The site on this target, a Retrotransposon Copia-like N-terminal domain-containing protein from Mesangiospermae, poses a problem of mixed chemistry. Its mostly helical surface sets aspartates, a histidine, a lysine and a glutamine among aromatic rings and a methionine. A binder has to cover the greasy groups while compensating the polar ones for the water they lose. Every structure here is computed, and every verdict on binding comes from a prediction about the interface rather than a measurement.

The target sequence is: MAMSGAKFEVVKFNGEGNFGLWQTRVKDLLAQQGILKALQSTKPASMEDEDWEELQQRATGTIRLCLADDIMYHVMDLTSPREIWSKLESQFMS

The starting binder, a nanobody, is: EVQLVESGGGVVQPGGSLRLSCVASRIDFSKRTFAWYRQTPGNQRDWLATITSKGNTGYADSVKGRFTVSRDNAKNTVYLQMNSLRPEDTALYYCRDMNTQYWGQGTLVTVSS

Co-folded model of the target and the binder:
């Protein structure tokens, strides 16, 4: 389910500052959009493949919109929200 | 520890061109994403261009159409071709392995008449 017309924006992560706070706010946004499950490593058993793919695409888009351009291009070749999330954690979580 | 050495900076007139090089060592170069940044005194480093391990590129609006990033995996080198240079392009230019927080020493570009 998409949150059409939502006005909440997360400050874009630029590779500096409080990564953990940024993560928390993005998770909150994904939860408000009803797509937090996209961060799971595997599709939930109760979900159809087509719905999982749509969830993946929506979450990827939301995460990318929360990244400054240099960070977004750093992860641009990753195609799943879990891959992007894990990449950023490995590099920026202290 | 990654090592990045930038070169190719110098003095050039407005409208001129320069090609910067960034030689990287002590990494698996072909699997890394690299970016170019620049910095003027008293300011933060500005992102200019990125090139991924697959060769996909992205550019800041301020340089799009004038600058081109490229890579040569055989030489472990990233390039920044800078055309139609302007005085506001005067800066210290850095390359960065985006998988780390490591920065090189930079190479100075001065655009003046």
């Amino acid at each position: 389910m998409a949150m059409s017309g939502a006005k909440f924006e997360v400050v874009k992560f630029n590779g500096e500052g409080n990564f953990g706070l940024w993560q928390t706010r993005v998770k909150d946004l994904l939860a408000q959009q009803g797509i937090l499950k996209a961060l799971q490593s595997t599709k939930p058993a109760s979900m159809e493949d087509e719905d999982w793919e749509e969830l993946q695409q929506r979450a990827t888009g939301t995460i990318r919109l929360c990244l400054a351009d240099d960070i977004m291009y750093h992860v641009m070749d990753l195609t799943s929200p879990r891959e992007i999330w894990s990449k950023l954690e490995s590099q920026f979580m202290s | 520890e990654v090592q990045l050495v930038e070169s190719g900076g110098g003095v050039v007139q407005p409208g001129g061109s320069l090609r910067l090089s960034c030689v990287a060592s002590r990494i698996d170069f072909s699997k890394r994403t690299f970016a170019w940044y620049r910095q003027t005194p008293g300011n933060q480093r500005d992102w200019l261009a990125t090139i991924t391990s697959k060769g996909n590129t992205g550019y800041a609006d301020s340089v799009k159409g004038r600058f081109t990033v490229s890579r040569d995996n055989a030489k472990n080198t990233v390039y920044l071709q800078m055309n139609s240079l302007r005085p506001e392009d005067t800066a210290l230019y850095y390359c960065r392995d985006m998988n780390t927080q490591y920065w090189g020493q930079g190479t100075l570009v001065t655009v003046s008449s």

Numbering runs sequentially along each chain and follows no antibody scheme. At the outset, binder framework residue Y37 hydrogen-bonds to target D70, and binder W47 lies against target D69, D70 and Y73. The binder's CDR2 loop covers target Y73, M76 and D77, while M98 in CDR3 reaches target D70, H74 and Q91. Each candidate is made from the best design so far, the incumbent, and compared with it.

The first candidate carries Q101→L in CDR3, where the glutamine has no steady contact with the target. The substitution is expected to hurt, and the starting design stays. The leucine does rest against target F92, and the backbone of binder N99 gains a hydrogen bond to target Q91, so the contacts do not explain the loss.

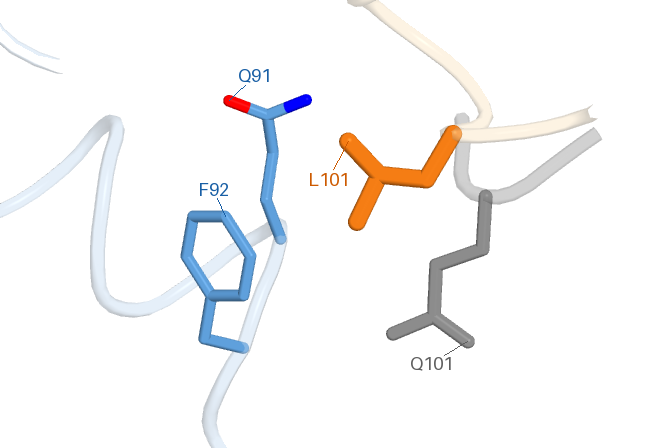
Q101→L beside target Q91 and F92, with the old side chain in gray, the new one in orange and the target's residues in blue. These views use one predicted model apiece and draw its polar contacts as dashes; the description keeps to bonds found in a majority of the models.

Next comes T33→S in CDR1, replacing a threonine that only grazes target H74. The modelled interface improves, and this design becomes the incumbent. The serine hydrogen-bonds to H74. Since the two side chains differ only by a methyl group, removing it probably frees the hydroxyl to turn toward the imidazole ring.

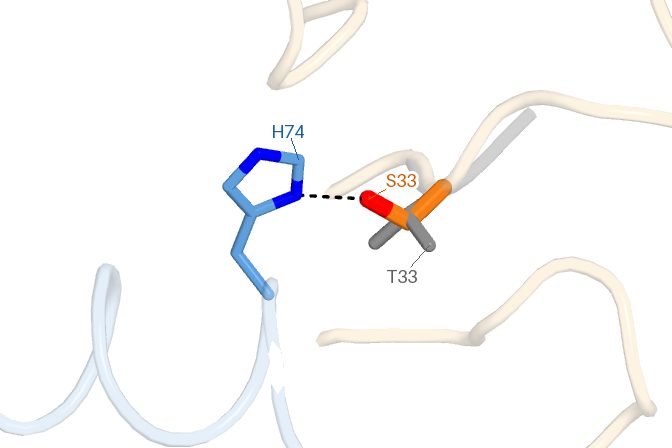
T33→S beside target H74.

S33→T/T52→R/N99→G touches all three loops. Binder S33 holds the new bond to target H74; T52 sits against target M76 and D77 and hydrogen-bonds to the latter; N99 brushes target H74, K87 and Q91. The combination is predicted to impair binding severely and is dropped. The binder cannot be placed with confidence, so there are no new contacts to read. Arginine might seem a natural partner for D77, but it may be too long for the threonine's space.

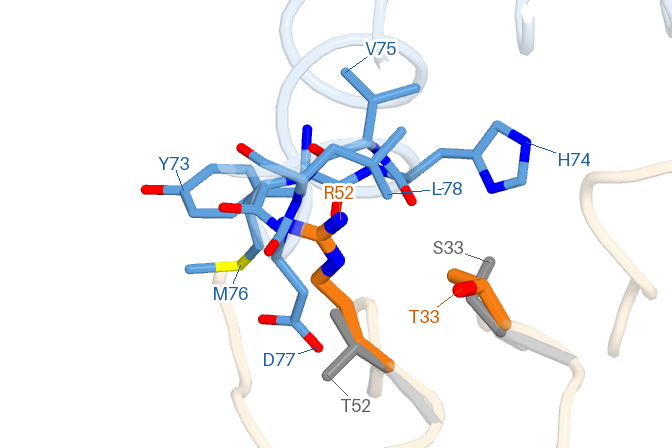
T52→R and S33→T, laid onto the incumbent's pose, with target Y73 through L78.

In K54→I/G58→D/N99→S, the lysine being replaced leans on target D77, the glycine skims target Y73, and the asparagine lies loosely by target H74, K87 and Q91. Here the modelled interface deteriorates sharply, leaving no reliable pose, and the incumbent stands. Removing a positive charge from CDR2 while adding a negative one plausibly suits this aspartate-rich surface poorly, though no single substitution can be blamed.

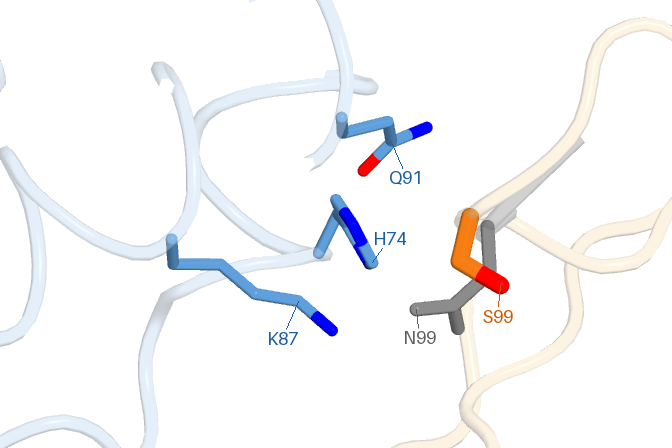
N99→S, laid onto the incumbent's pose, with target H74, K87 and Q91.

T52→I/N56→Y/G58→T stays within CDR2. Binder T52 and N56 each touch target M76 and hydrogen-bond to target D77, while G58 sits at the edge of target Y73. This set is expected to hurt badly and is not kept. No dependable arrangement emerges. Isoleucine has no hydroxyl, and tyrosine carries its own much farther out than an asparagine amide, so D77 may be left without its partners.

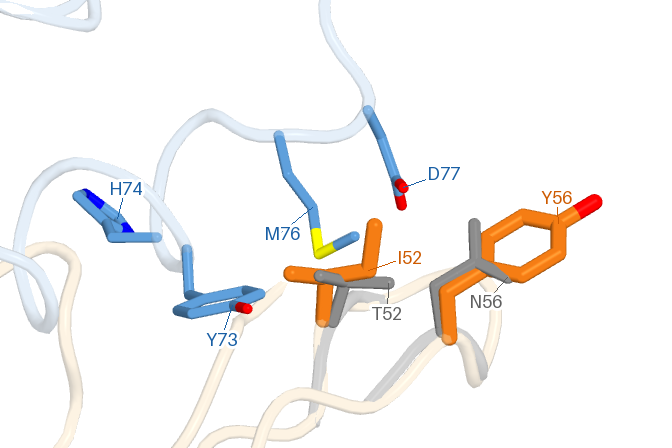
T52→I and N56→Y, laid onto the incumbent's pose, with target Y73, H74, M76 and D77.

With N56→F/R96→K/N99→R, the asparagine bonded to target D77 changes along with two CDR3 residues: R96, in marginal contact with target D70, and N99, at the fringe of target H74, K87 and Q91. Predicted binding is greatly impaired, so the incumbent remains. The pose is uncertain, but a phenyl ring cannot replace the amide's hydrogen bond, and an arginine at 99 could be repelled by K87.

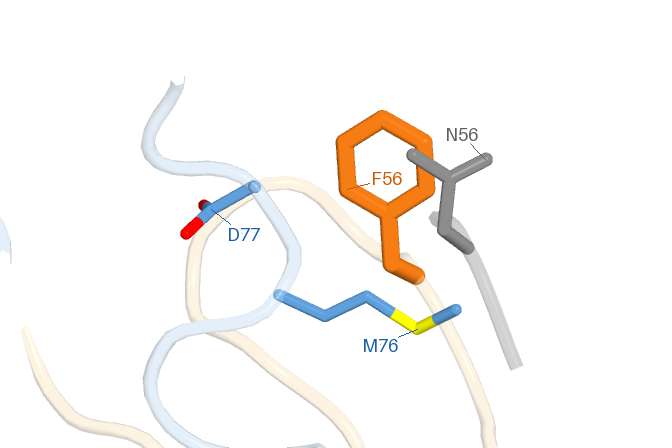
N56→F beside target M76 and D77.

T50→F/T52→W/N99→E replaces the threonine resting on target Y73, the threonine engaging target M76 and D77, and the asparagine near target K87. The modelled interface deteriorates drastically, and the candidate is set aside. With no trustworthy complex to inspect, the likeliest reading is that large aromatic rings do not fit where threonines already reach the target. The glutamate cannot be judged separately.

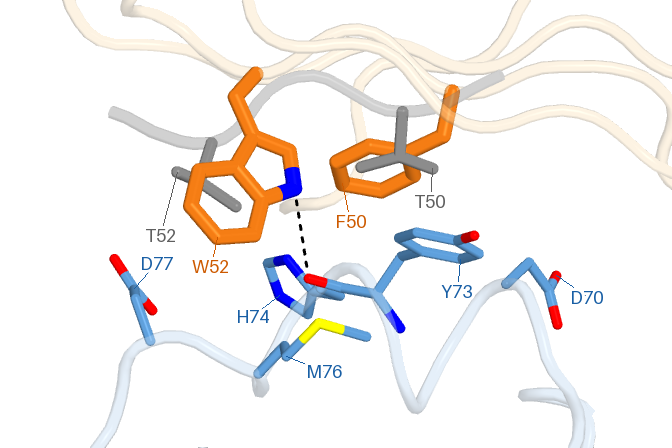
T52→W and T50→F with target D70, Y73, H74, M76 and D77.

S33→A/R96→K/M98→R alters the surroundings of target H74 and D70. Binder S33 bonds to H74, R96 grazes D70, and M98 lies against both while its backbone hydrogen-bonds to H74 and target Q91. The substitutions are expected to hurt a great deal, and none is carried forward. The binder finds no convincing placement. Alanine lacks the serine hydroxyl, and arginine may put a charge where a flexible, nonpolar chain fits better.

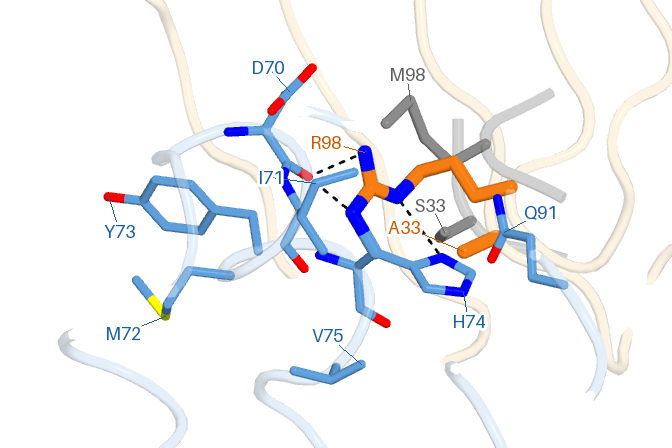
M98→R and S33→A with target D70 through V75 and Q91.

R32→H/S53→A/G55→S involves the periphery: binder R32 in CDR1 and G55 in CDR2 make no persistent target contact, and S53 just reaches target D77. Together these are predicted to improve binding, and all three pass into the incumbent. The new side chains touch no more than the old ones did. However, the backbone of binder K54 gains a hydrogen bond to D77, while that of M98 loses its bond to target H74. A small adjustment of the loops may be responsible, but the contacts do not single out a cause.

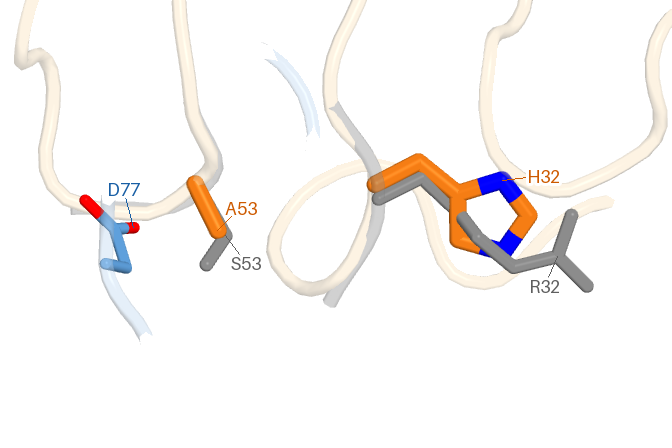
S53→A and R32→H, shown with target D77.

T50→V/N56→H/G58→A returns to CDR2, where T50 rests on target Y73, N56 bonds to target D77, and G58 skims Y73. The modelled interface deteriorates, and the incumbent is retained. Yet valine and alanine both meet Y73, and histidine contacts target M76 and D77 while keeping the hydrogen bond. Binder S33 also settles against target H74, and R96 forms a salt bridge with target D70. The K54 backbone bond to D77 is lost, which may contribute, but the contacts hardly account for the result: touching more does not guarantee a better prediction.

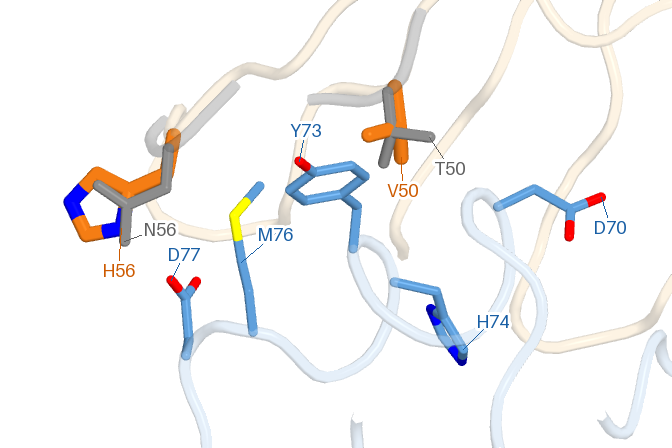
T50→V and N56→H with target D70, Y73, H74, M76 and D77.

The residues changed in A53→G/G58→D/N99→H all make only glancing contacts: A53 with target D77, G58 with target Y73, and N99 with target H74, K87 and Q91. This candidate is predicted to impair binding heavily and is discarded. Its pose cannot be trusted. An aspartate at 58 is again part of a large loss, which suggests, without isolating it, that the position has little tolerance for bulk or negative charge.

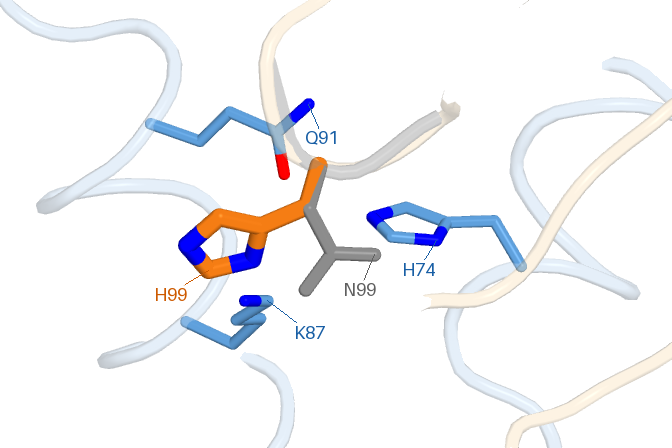
N99→H, laid onto the incumbent's pose, with target H74, K87 and Q91.

A53→S/N99→D/Q101→L restores the serine near target D77 and changes two CDR3 residues. N99 still only brushes target H74, K87 and Q91, whereas Q101 in this incumbent lies against target F92. The combination is expected to help and becomes the incumbent. D99 forms a salt bridge with K87 and a backbone hydrogen bond to Q91, L101 covers F92, and S53 remains marginal. Binder M98 regains its backbone bond to H74 but leaves target D70, and K54 loses its backbone bond to D77. The new charge pair is an attractive explanation, especially as the leucine alone was unfavorable earlier, although the credit belongs to the set.

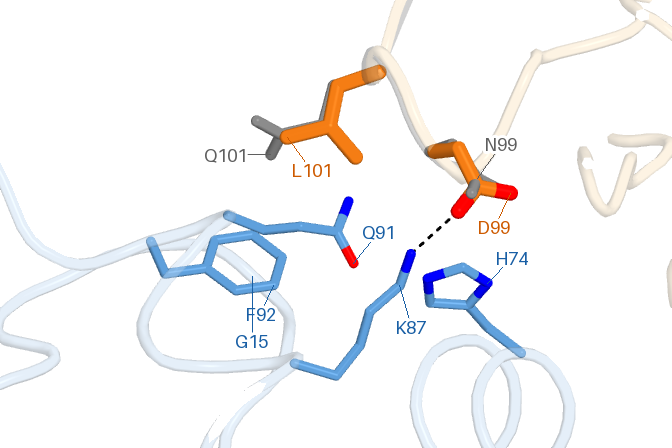
N99→D and Q101→L with target G15, H74, K87, Q91 and F92.

T52→Q/S53→H/T57→H enlarges three CDR2 side chains. T52 fits against target M76 and D77 and bonds to D77, S53 grazes that aspartate, and T57 lightly touches target Y73 and M76. The modelled interface deteriorates markedly, so nothing is carried forward. Q52 and H53 both hydrogen-bond to D77, Q52 also bonds to the backbone of target H74, and binder S33 closes against H74; H57 only skims Y73. However, position 52 no longer contacts M76, and binder N56 loses its bond to D77. The new bonds seem to come at the expense of a better-fitting arrangement.

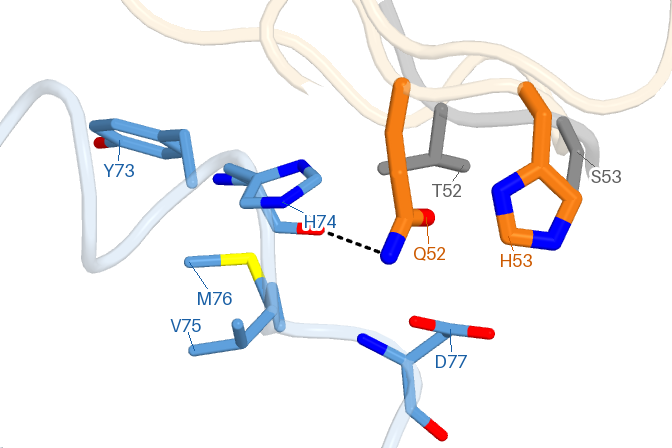
T52→Q and S53→H with target Y73 through D77.

T52→Q then appears alone, replacing the same threonine at target M76 and D77. By itself it is predicted to impair binding strongly, and the threonine stays. The glutamine touches D77 but hydrogen-bonds to the backbone of target Y73. Meanwhile binder K54 comes away from D77, and N56 loses both its M76 contact and its D77 bond. The longer side chain probably levers its neighbors off the target, a reading consistent with the losses in every candidate that enlarged position 52.

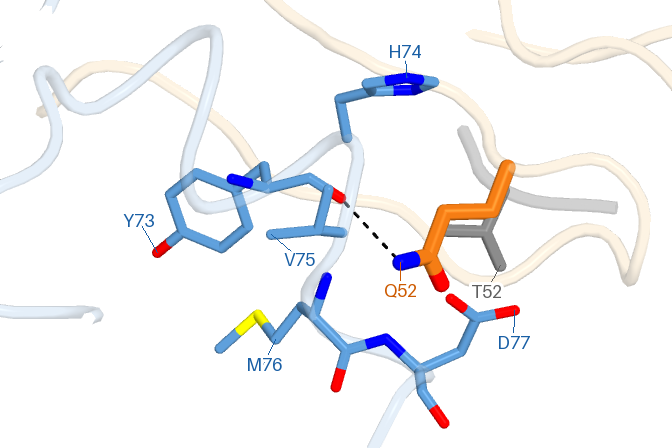
T52→Q with target Y73 through D77.

S33→A/N56→A/D99→N changes a polar contact in each loop. S33 bonds to target H74, N56 touches target M76 and bonds to D77, and D99 pairs with target K87 while its backbone bonds to Q91. These substitutions are expected to hurt severely, and the incumbent holds. No reliable complex is obtained. All the replacements are smaller or similar in size, so lost hydrogen bonds and charge are a likelier cause than crowding.

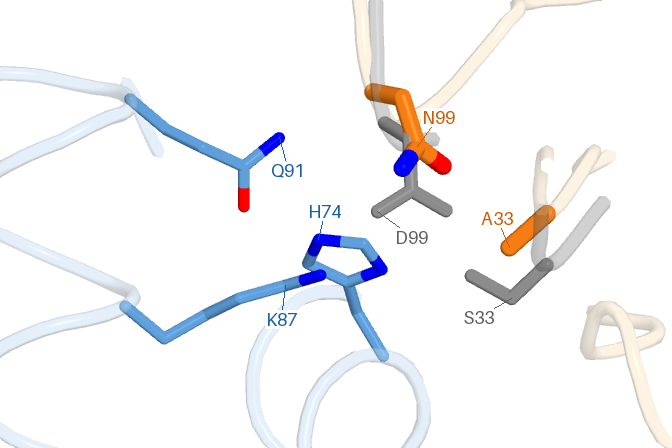
D99→N and S33→A with target H74, K87 and Q91.

G58→E/M98→S/D99→M replaces the glycine bordering target Y73 and M76, the methionine lying on target H74, and the aspartate paired with target K87. The modelled interface deteriorates steeply, with no credible pose, and the candidate is rejected. Serine would cover less of H74, methionine cannot form the salt bridge, and glutamate adds bulk and charge at 58; any of these could contribute.

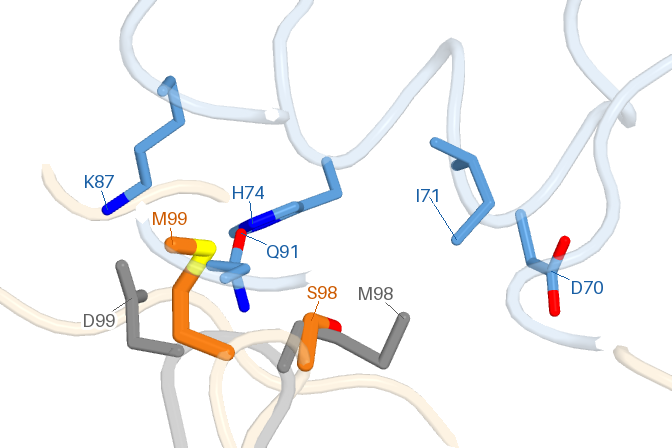
D99→M and M98→S, laid onto the incumbent's pose, with target D70, I71, H74, K87 and Q91.

D99→Y changes only the aspartate, with its salt bridge to target K87 and backbone bond to target Q91. It is predicted to impair binding greatly, and D99 is kept. The tyrosine lies along K87 and preserves the backbone bond, but the charge pairing is gone. This suggests that the carboxylate matters here and that mere contact with the lysine is a poor substitute, although the ring's bulk may also count.

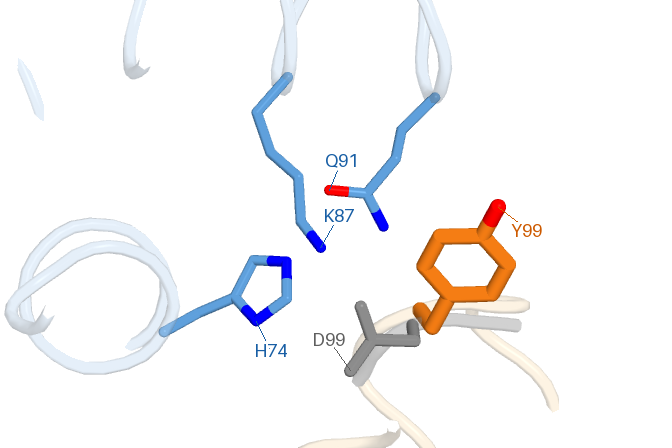
D99→Y with target H74, K87 and Q91.

The best design overall is therefore the one produced by A53→S/N99→D/Q101→L. Position 53 having returned to serine, it differs from the start by R32→H/T33→S/G55→S/N99→D/Q101→L. Its interface is confidently modelled, and its predicted binding is far better than that of the starting nanobody.

Its sequence is: EVQLVESGGGVVQPGGSLRLSCVASRIDFSKHSFAWYRQTPGNQRDWLATITSKSNTGYADSVKGRFTVSRDNAKNTVYLQMNSLRPEDTALYYCRDMDTLYWGQGTLVTVSS

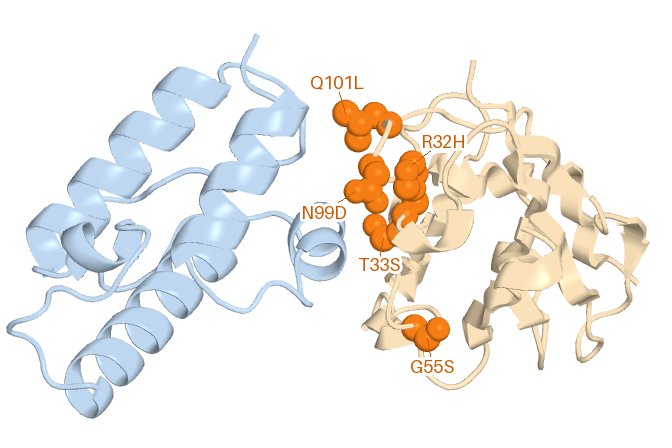
The whole final complex, with the target in pale blue, the binder in pale orange and the side chains that differ from the start as orange spheres.

For this target, the predictions favor short polar side chains placed closely around an aromatic framework contact. Binder Y37 and W47, never varied, cover the region of target D69, D70 and Y73, with binder T50 also on Y73. Target M76 and D77 are best served by a compact hydrogen-bond donor at binder 52, threonine, together with asparagine at 56 and with K54 alongside. Target H74 favors serine over threonine at 33 and is covered by the nonpolar chain of binder M98. Target K87 favors an aspartate at 99, while the backbone at 98 and 99 engages target Q91. Leucine at 101 can cover target F92, but like H32 and S55 it is supported only as part of a combination.

The clearest things to avoid are lengthening binder 52 to glutamine and trading the charge at 99 for an aromatic ring. Evidence from combined substitutions also argues against other bulky residues at 52, replacing G58 or M98, and stripping the hydrogen-bonding groups from 33 and 56. The predictions favor preserving the close fit around target D77 over adding contacts that disturb it.